Antibody Fv variants against a Bradyrhizobium site-specific integrase/recombinase

This site on the Bradyrhizobium site-specific integrase/recombinase posed a mixed chemical problem. Its strands and loops put long, basic side chains close to small aliphatic groups and aromatic rings, so an antibody had to cover nonpolar surface while leaving charged and polar groups either paired or in water.

The target sequence was: MILTDRLCEKRVAQRTKFYDRKCPGLYVSITAAGVATFSFKFTDRQTGKQRTGWLGIYNPETFTVEDARSKVYGLKAMGARPWPRPSATRRL

The starting Fv was: VH: QVQLVQSGAEVKKPGASVKVSCKGSGYTFTKYYMHWVRQAPGQRLEWIGEINPKNDETKYNQKFKGRVTLTVDISASTAYMELSSLRSEDTAVYYCARFYTGEPPYGFDIWGQGTLVTVSS VL: DVVMTQSPLSLPVTPGEPASISCRSSQSLFDFDIYKSLNWYLQKPGQSPQLLIYGASNRASGVPDRFSGSGSGTDFTLKISRVEAEDVGVYYCMQSEYSPLTFGQGTKVEIK

The two are predicted to dock like this:
């Protein structure tokens, strides 16, 4: 599907992931309480393994779907390769 | 100062309805979902449901579906919980609590003082 | 519904000594290394619940550093490094991964 800010504000019965068709590898994970977290799946060039990097928590004023896309596009642009390595995973 | 102030204690007979109010102050009322939670004497806390003040969208614990209605009056910064067809097991303290998903603490950071509802014959 | 099971249900403590409370969920509370949907609340006698810990391990504003939380998956722990008289009350864990939101039975902490 194509992610929207409205989708990030939906209530779900349990934690659910939604992948963005517009920005491959980008997804949002929404809890039942509505906390929406953006992540980026990529292939580690050195190991060939899939990895996931944290991007941020949805906030309609400070971190939108487009902000998350821009962050992913910036990570991809850092190299000529199809799957650039994002910054290290971090915890809340 | 952020606070949630609830209406006073109620005594009801079985089969009646009760409507509890929760007035928010000191914050942007429409920014936070309002949740309702109850606690029967000596029992654990039990989630009733939530309402989004921006658009009146609600979610209810299925245990209460058909008996509970959550509403808001934005101009009064007040949320309401109405519980119908009361039974003795609905005797509890009813709390409102706010939740915002966009920044810490991602939880019920402010609670109302609670409203005792007693259902007896 | 996800069942939250606390242990112990009653915890008499001597002031100055540590206390530890366990909370287990009947289903995994997914750990994305980003946000764990597990909160701890304290309900002091005659008061409303107050938020202590969010995201399993983060202290809410104004909560003393003697309180700490940990855990993932189905097993979570709240620790009080040195219990004080003002820490008495009932402690509840709450999960928000699944609807309906559910709380543990509570752990009553008392001074002995």
């Amino acid at each position: 599907m194509i992610l929207t800010d409205r989708l990030c504000e939906k209530r779900v019965a349990q934690r659910t992931k939604f992948y963005d068709r517009k920005c491959p590898g980008l997804y949002v994970s929404i809890t039942a309480a509505g906390v929406a977290t953006f992540s980026f799946k990529f292939t580690d060039r050195q190991t060939g393994k899939q990895r996931t990097g944290w991007l941020g928590i949805y906030n309609p004023e400070t971190f939108t779907v487009e902000d998350a896309r821009s962050k992913v596009y910036g990570l991809k642009a850092m190299g000529a390769r199809p799957w650039p390595r994002p910054s290290a995973t971090r915890r809340l | 100062q952020v606070q949630l102030v609830q209406s006073g204690a109620e005594v009801k007979k079985p089969g009646a309805s009760v409507k509890v109010s929760c007035k928010g102050s000191g914050y942007t009322f429409t920014k936070y979902y309002m949740h309702w939670v109850r606690q029967a004497p000596g029992q654990r806390l039990e989630w009733i449901g939530e309402i989004n003040p921006k658009n009146d969208e609600t979610k209810y614990n299925q245990k209460f579906k058909g008996r509970v209605t959550l509403t808001v009056d934005i101009s009064a910064s007040t949320a309401y919980m109405e519980l119908s067809s009361l039974r003795s097991e609905d005797t509890a303290v009813y709390y409102c609590a706010r939740f915002y998903t966009g920044e810490p603490p991602y939880g019920f950071d402010i609670w109302g003082q609670g409203t005792l509802v007693t259902v007896s014959s | 519904d996800v069942v939250m099971t606390q242990s112990p249900l009653s915890l008499p403590v001597t002031p100055g000594e540590p206390a530890s409370i366990s909370c287990r969920s009947s289903q995994s509370l997914f750990d994305f290394d980003i946000y764990k949907s597990l909160n701890w609340y304290l309900q002091k006698p005659g008061q409303s619940p107050q938020l202590l810990i969010y995201g399993a391990s983060n202290r809410a504003s104004g909560v003393p550093d003697r309180f700490s939380g940990s855990g993932s998956g189905t097993d979570f722990t709240l620790k009080i490094s040195r219990v004080e008289a003002e820490d008495v009350g009932v402690y509840y864990c709450m999960q928000s991964e699944y609807s309906p939101l559910t709380f543990g039975q509570g752990t009553k902490v008392e001074i002995k």

All structures and outcomes here were computed predictions, and no affinity was measured. Numbering is sequential along each chain, with antibody residues marked VH or VL and unmarked residues belonging to the target. Each trial was built on and compared with the reference, the best design up to that point.

The first trial was VL Phe32Tyr, in CDR-L1, where the phenylalanine lay against Lys17. Relative to the reference, the substitution seemed to leave predicted complex formation unaffected. The tyrosine found no lasting partner, which suggested that the Lys17 contact had been worth little. The phenylalanine stayed.

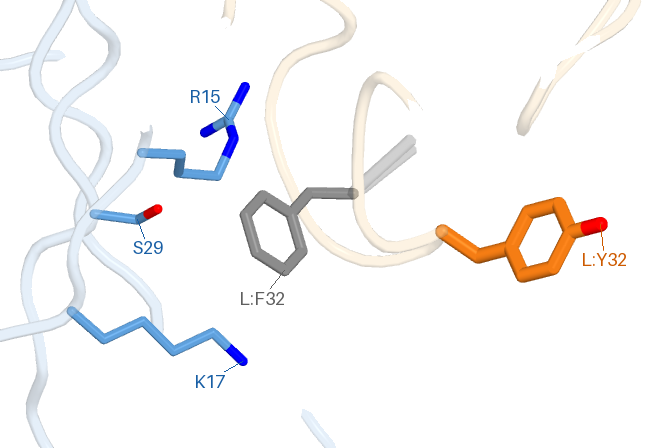
VL Phe32Tyr is shown with the old side chain in gray, the new one in orange, and target residues Arg15, Lys17 and Ser29 in blue. The close-ups each come from a single predicted structure, whose polar contacts are dashed; the text goes by what most predictions agree on, which may be fewer bonds.

VL Ser99Val changed a CDR-L3 serine that rested on Ala13 and shared a main-chain hydrogen bond with it. The calculation suggested far poorer binding, and the serine was kept. The variant could not be placed reliably on the target, so its contacts offered no explanation. Possibly a branched side chain did not fit where the two backbones met.

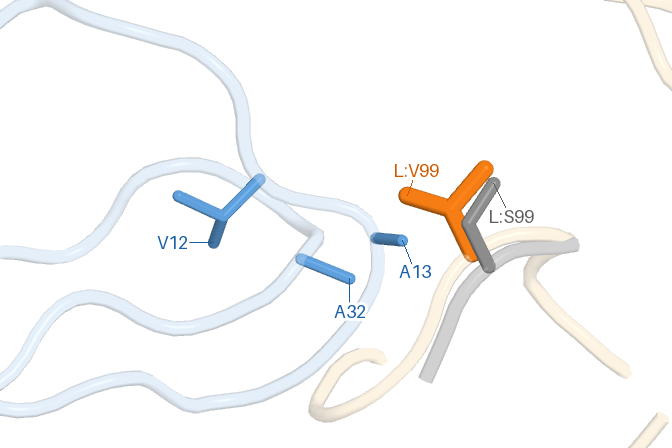
VL Ser99Val is superimposed on the earlier design's pose, beside Val12, Ala13 and Ala32.

In the same loop, VL Ser96Val replaced a serine whose backbone was hydrogen-bonded to those of Ala32 and Ala33. With this substitution, engagement of the target was predicted to be impaired, and the reference stood. Again no trustworthy pose emerged, so a disturbance of the backbone pairing remained only a guess.

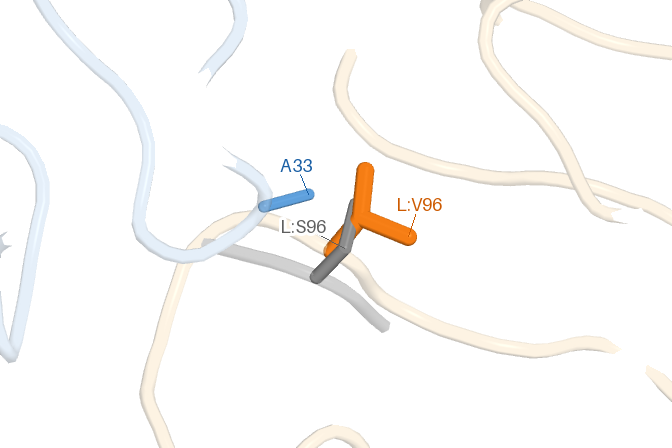
VL Ser96Val is shown beside Ala33.

Next came VL Ile34Pro, at a CDR-L1 position that leaned on Trp54. It improved modelled binding and gave a new reference. The proline kept Trp54 and also reached Pro86, while the pose shifted and VL Asp33 settled against Thr37. Proline restricts the backbone and may have held the loop in a more suitable shape, although the shift made it hard to credit any one contact.

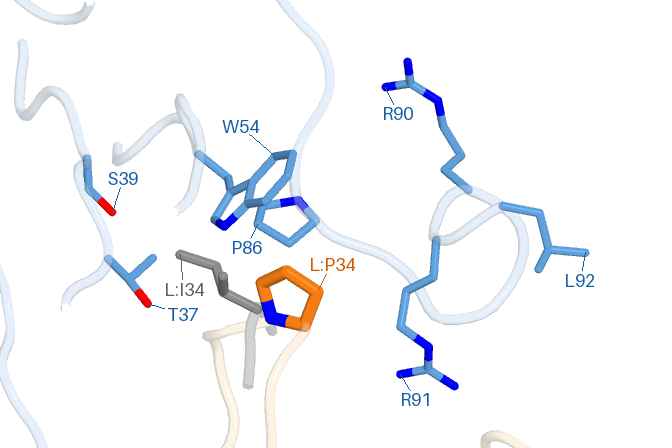
VL Ile34Pro is shown among target residues including Thr37, Ser39, Trp54 and Pro86.

VH Phe99Trp enlarged a CDR-H3 ring that covered Ala33 and Val35. Following the substitution, the complex was predicted to be about equally stable, and phenylalanine was retained. The tryptophan touched Ala33 but no longer Val35. There was apparently room for an indole, but no return on its extra surface.

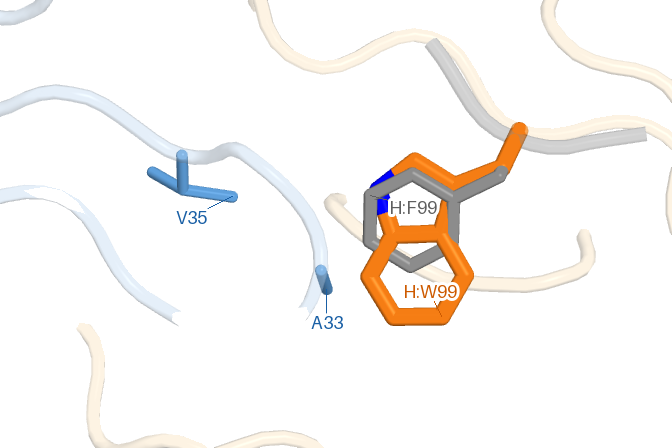
VH Phe99Trp is shown with Ala33 and Val35.

VL Ser96Leu returned to the serine that, in the current pose, paired its backbone with that of Ala33. Compared with the reference, predicted complex formation seemed essentially unchanged, so the leucine was not adopted. It lay against Ala33 and made a hydrogen bond from its backbone to Thr31, perhaps an even exchange for the original pairing. Since leucine is larger than valine, size alone could not explain the earlier result here.

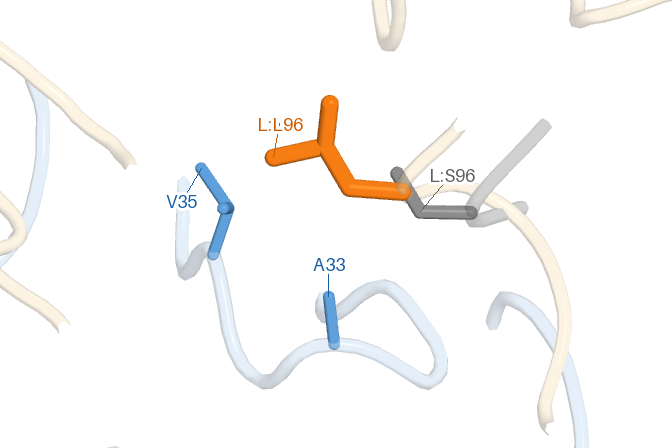
VL Ser96Leu is shown with Ala33 and Val35.

VH Gly102Tyr + VL Ser96Thr altered both chains at once. The glycine, in CDR-H3, had a backbone hydrogen bond to Asn59, and the serine had its main-chain bond to Ala33. The calculation suggested better binding, and both substitutions entered the reference. The tyrosine spread over Tyr58, Asn59 and Pro60, while the threonine preserved the bond to Ala33 and added packing there. Elsewhere, VL Phe32 met Trp54, VH Tyr100 lost a hydrogen bond to Asn59, and VH Thr101 left Val35. Putting a ring where there had been no side chain was a plausible source of the gain, but this trial could not separate the two substitutions.

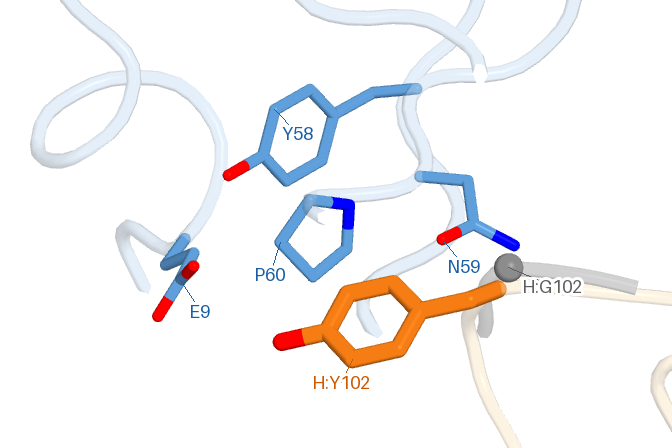
VH Gly102Tyr is shown with Glu9, Tyr58, Asn59 and Pro60.

VH Phe99Ile exchanged the ring over Ala33 and Val35 for a branched aliphatic group. With isoleucine there, engagement was expected to be impaired, and the variant was set aside. The new side chain made no persistent contact, probably because it lacked the ring's reach. VH Thr101 regained Val35, but VH Glu103 came close to Glu61, and those like charges may have added to the cost.

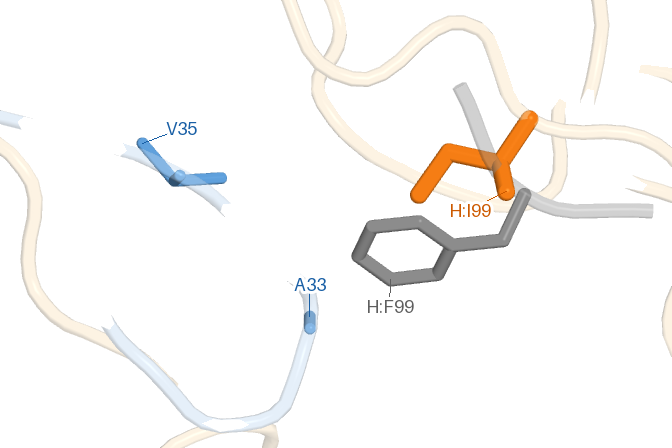
VH Phe99Ile is shown with Ala33 and Val35.

Then came VH Tyr102Leu, which replaced the ring lying across Tyr58, Asn59 and Pro60. It worsened computed binding, so the tyrosine remained. Leucine touched the same residues, although VH Glu103 lost a hydrogen bond to Asn59. Merely reaching this loop was evidently not enough, and a broad, flat side chain with a polar tip seemed to suit it better.

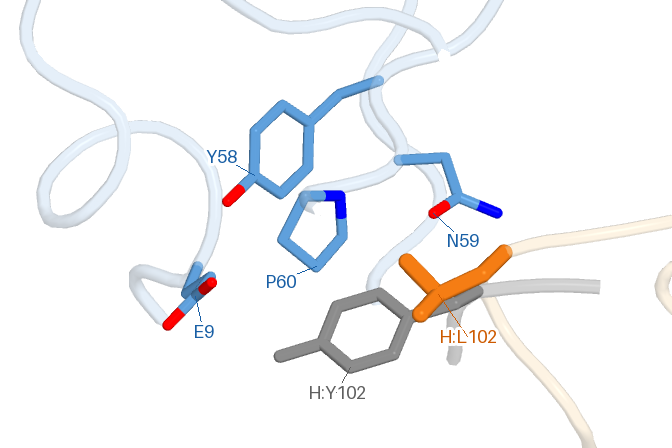
VH Tyr102Leu is shown with Glu9, Tyr58, Asn59 and Pro60.

VL Phe30Tyr added a hydroxyl to a CDR-L1 ring that rested against Arg15. Following this change, the modelled complex was more stable, and the variant became the reference. The tyrosine still lay on Arg15, extended to Lys17 and hydrogen-bonded to Tyr27. Across the interface, VH Tyr33 gained a hydrogen bond to Arg11. The likely advantage was that the hydroxyl found a partner without sacrificing the ring's packing.

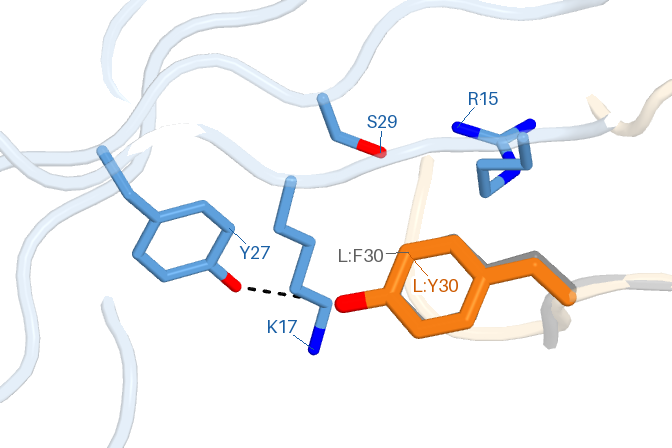
VL Phe30Tyr is shown with Arg15, Lys17, Tyr27 and Ser29, with the previous binder superimposed on the new pose.

VH Thr101Ile put a larger, nonpolar group at a CDR-H3 position in contact with Gly34. Against the reference, it appeared neither to favor nor to disfavor complex formation in the prediction. Isoleucine touched Gly34 and nothing new, so neither the hydroxyl nor the extra hydrocarbon seemed important. The threonine was kept.

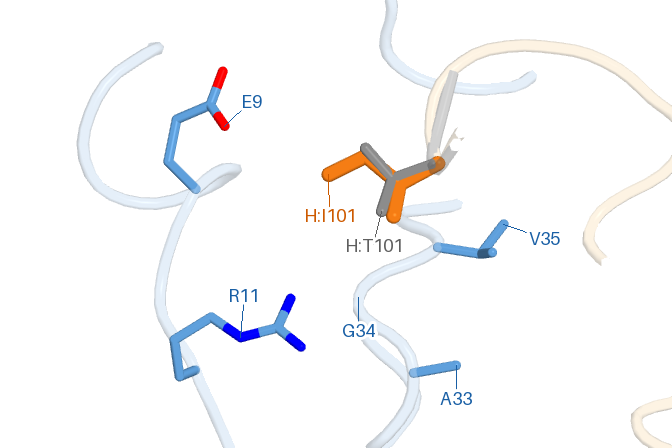
VH Thr101Ile is shown with Glu9, Arg11, Ala33, Gly34 and Val35.

VH Phe99Met placed a flexible chain where the ring met Ala33 and Val35. The calculation pointed to poorer binding, and the reference was unchanged. Methionine only grazed Ala33. VH Tyr102 gained a backbone hydrogen bond to Asn59 but lost its packing and hydrogen bond with Glu9, and VH Tyr33 lost its bond to Arg11. Taken with the tryptophan and isoleucine results, this implied that the patch preferred an aromatic face to hydrophobicity alone.

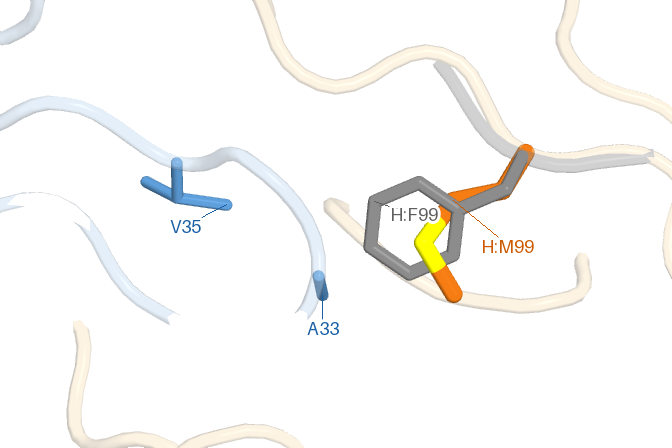
VH Phe99Met is shown with Ala33 and Val35.

VH Tyr106Phe removed the hydroxyl from a CDR-H3 ring seated on Val35 and Ile57. With this substitution, engagement was predicted to be enhanced, and it was carried forward. The phenylalanine touched the same residues, so the contacts did not explain the gain. One reasonable inference was that the hydroxyl had paid a desolvation cost beside these aliphatic side chains, which could offer no hydrogen bond in return.

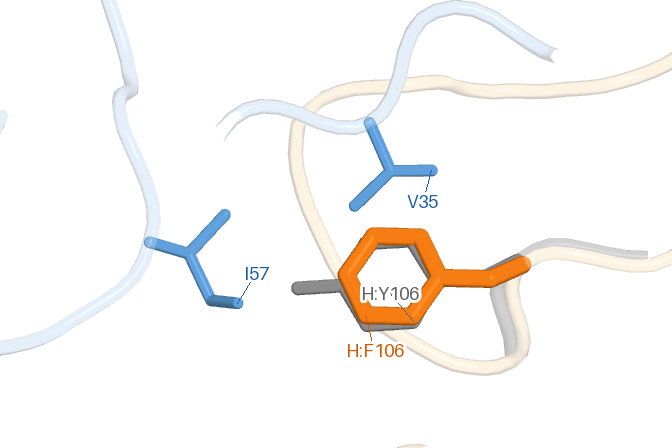
VH Tyr106Phe is shown with Val35 and Ile57.

VL Ser37Tyr replaced a small CDR-L1 residue that hydrogen-bonded to Arg15. It worsened predicted binding and was dropped. The tyrosine contacted Arg15, Thr31 and Val35, while VH Pro104 reached Ile57 and VL Asp33 hydrogen-bonded to Trp54. However, VL Tyr30 lost its bond to Tyr27, and VL Thr96 lost both its backbone pairing and its packing with Ala33. The bulky ring probably made room for itself by displacing more valuable interactions.

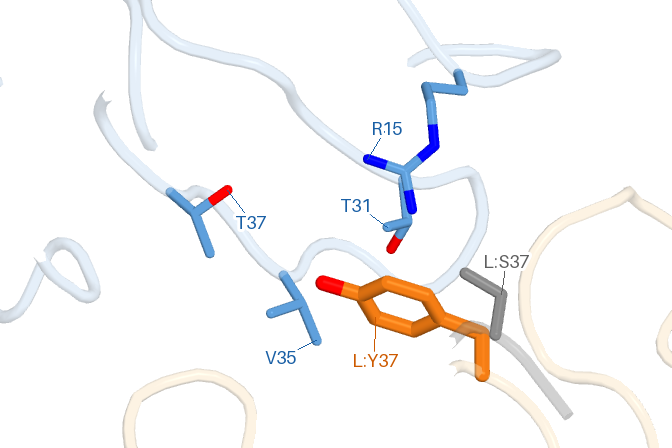
VL Ser37Tyr is shown with Arg15, Thr31, Val35 and Thr37.

VL Ser37Gly removed the side chain of that same serine, the partner of Arg15. Afterward, the computed complex was about as stable as before, and the serine stayed. Glycine had no consistent contact with the target, suggesting that the hydrogen bond was dispensable and that staying small mattered more.

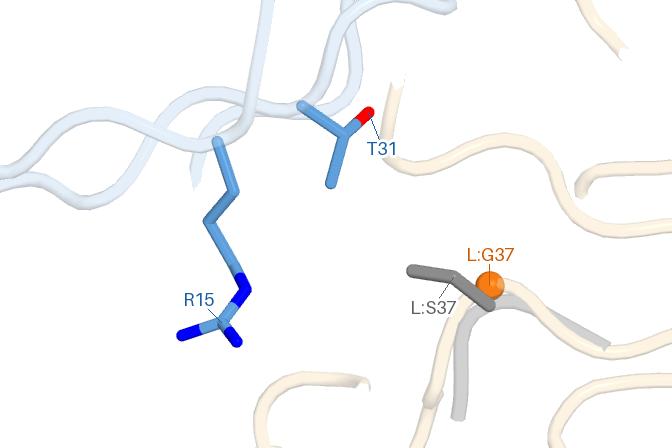
VL Ser37Gly is shown with Arg15 and Thr31.

The best design overall carried VH Gly102Tyr + VH Tyr106Phe + VL Phe30Tyr + VL Ile34Pro + VL Ser96Thr. Its predicted binding was far better than that of the starting Fv, and its interface was modelled with confidence.

Its sequence was: VH: QVQLVQSGAEVKKPGASVKVSCKGSGYTFTKYYMHWVRQAPGQRLEWIGEINPKNDETKYNQKFKGRVTLTVDISASTAYMELSSLRSEDTAVYYCARFYTYEPPFGFDIWGQGTLVTVSS VL: DVVMTQSPLSLPVTPGEPASISCRSSQSLYDFDPYKSLNWYLQKPGQSPQLLIYGASNRASGVPDRFSGSGSGTDFTLKISRVEAEDVGVYYCMQTEYSPLTFGQGTKVEIK

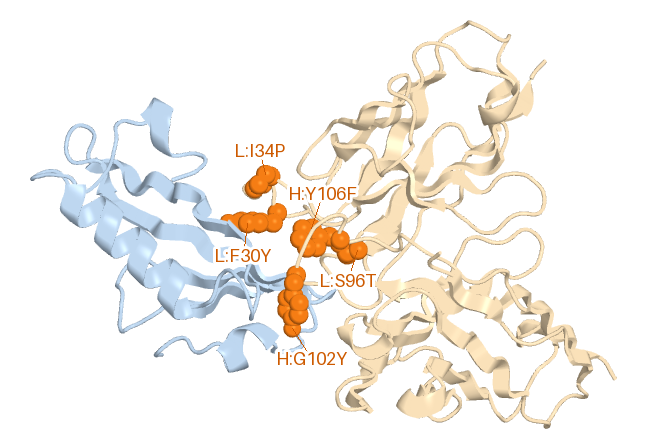
The whole final complex is shown with the target in pale blue, the binder in pale orange, and the side chains that differ from the start as orange spheres.

In CDR-H3, the predictions favored aromatic rings matched to their surroundings. VH position 99 wanted a ring over Ala33 and Val35, and VH position 106 preferred phenylalanine to tyrosine against Val35 and Ile57. VH position 102 was best served by tyrosine, which covered Tyr58, Asn59 and Pro60 and hydrogen-bonded to Glu9. In CDR-L1, the predictions favored tyrosine at VL position 30, within reach of Tyr27, proline at VL position 34 against Trp54, and a small residue at VL position 37.

CDR-L3 held the target largely through main-chain hydrogen bonds, from VL Thr96 to Ala33, VL Glu97 to Arg15 and Ala32, and VL Ser99 to Ala13. Acidic side chains met the arginines, VH Glu50 pairing with Arg11 and both VL Asp33 and VL Glu97 with Arg15, although no trial varied them. The predictions argued against valine at VL position 96 and especially VL position 99, isoleucine or methionine at VH position 99, leucine at VH position 102, and a bulky ring at VL position 37. On the whole, they favored rings on the target's nonpolar surfaces, hydroxyls where a partner was available, and enough room for the backbones to pair.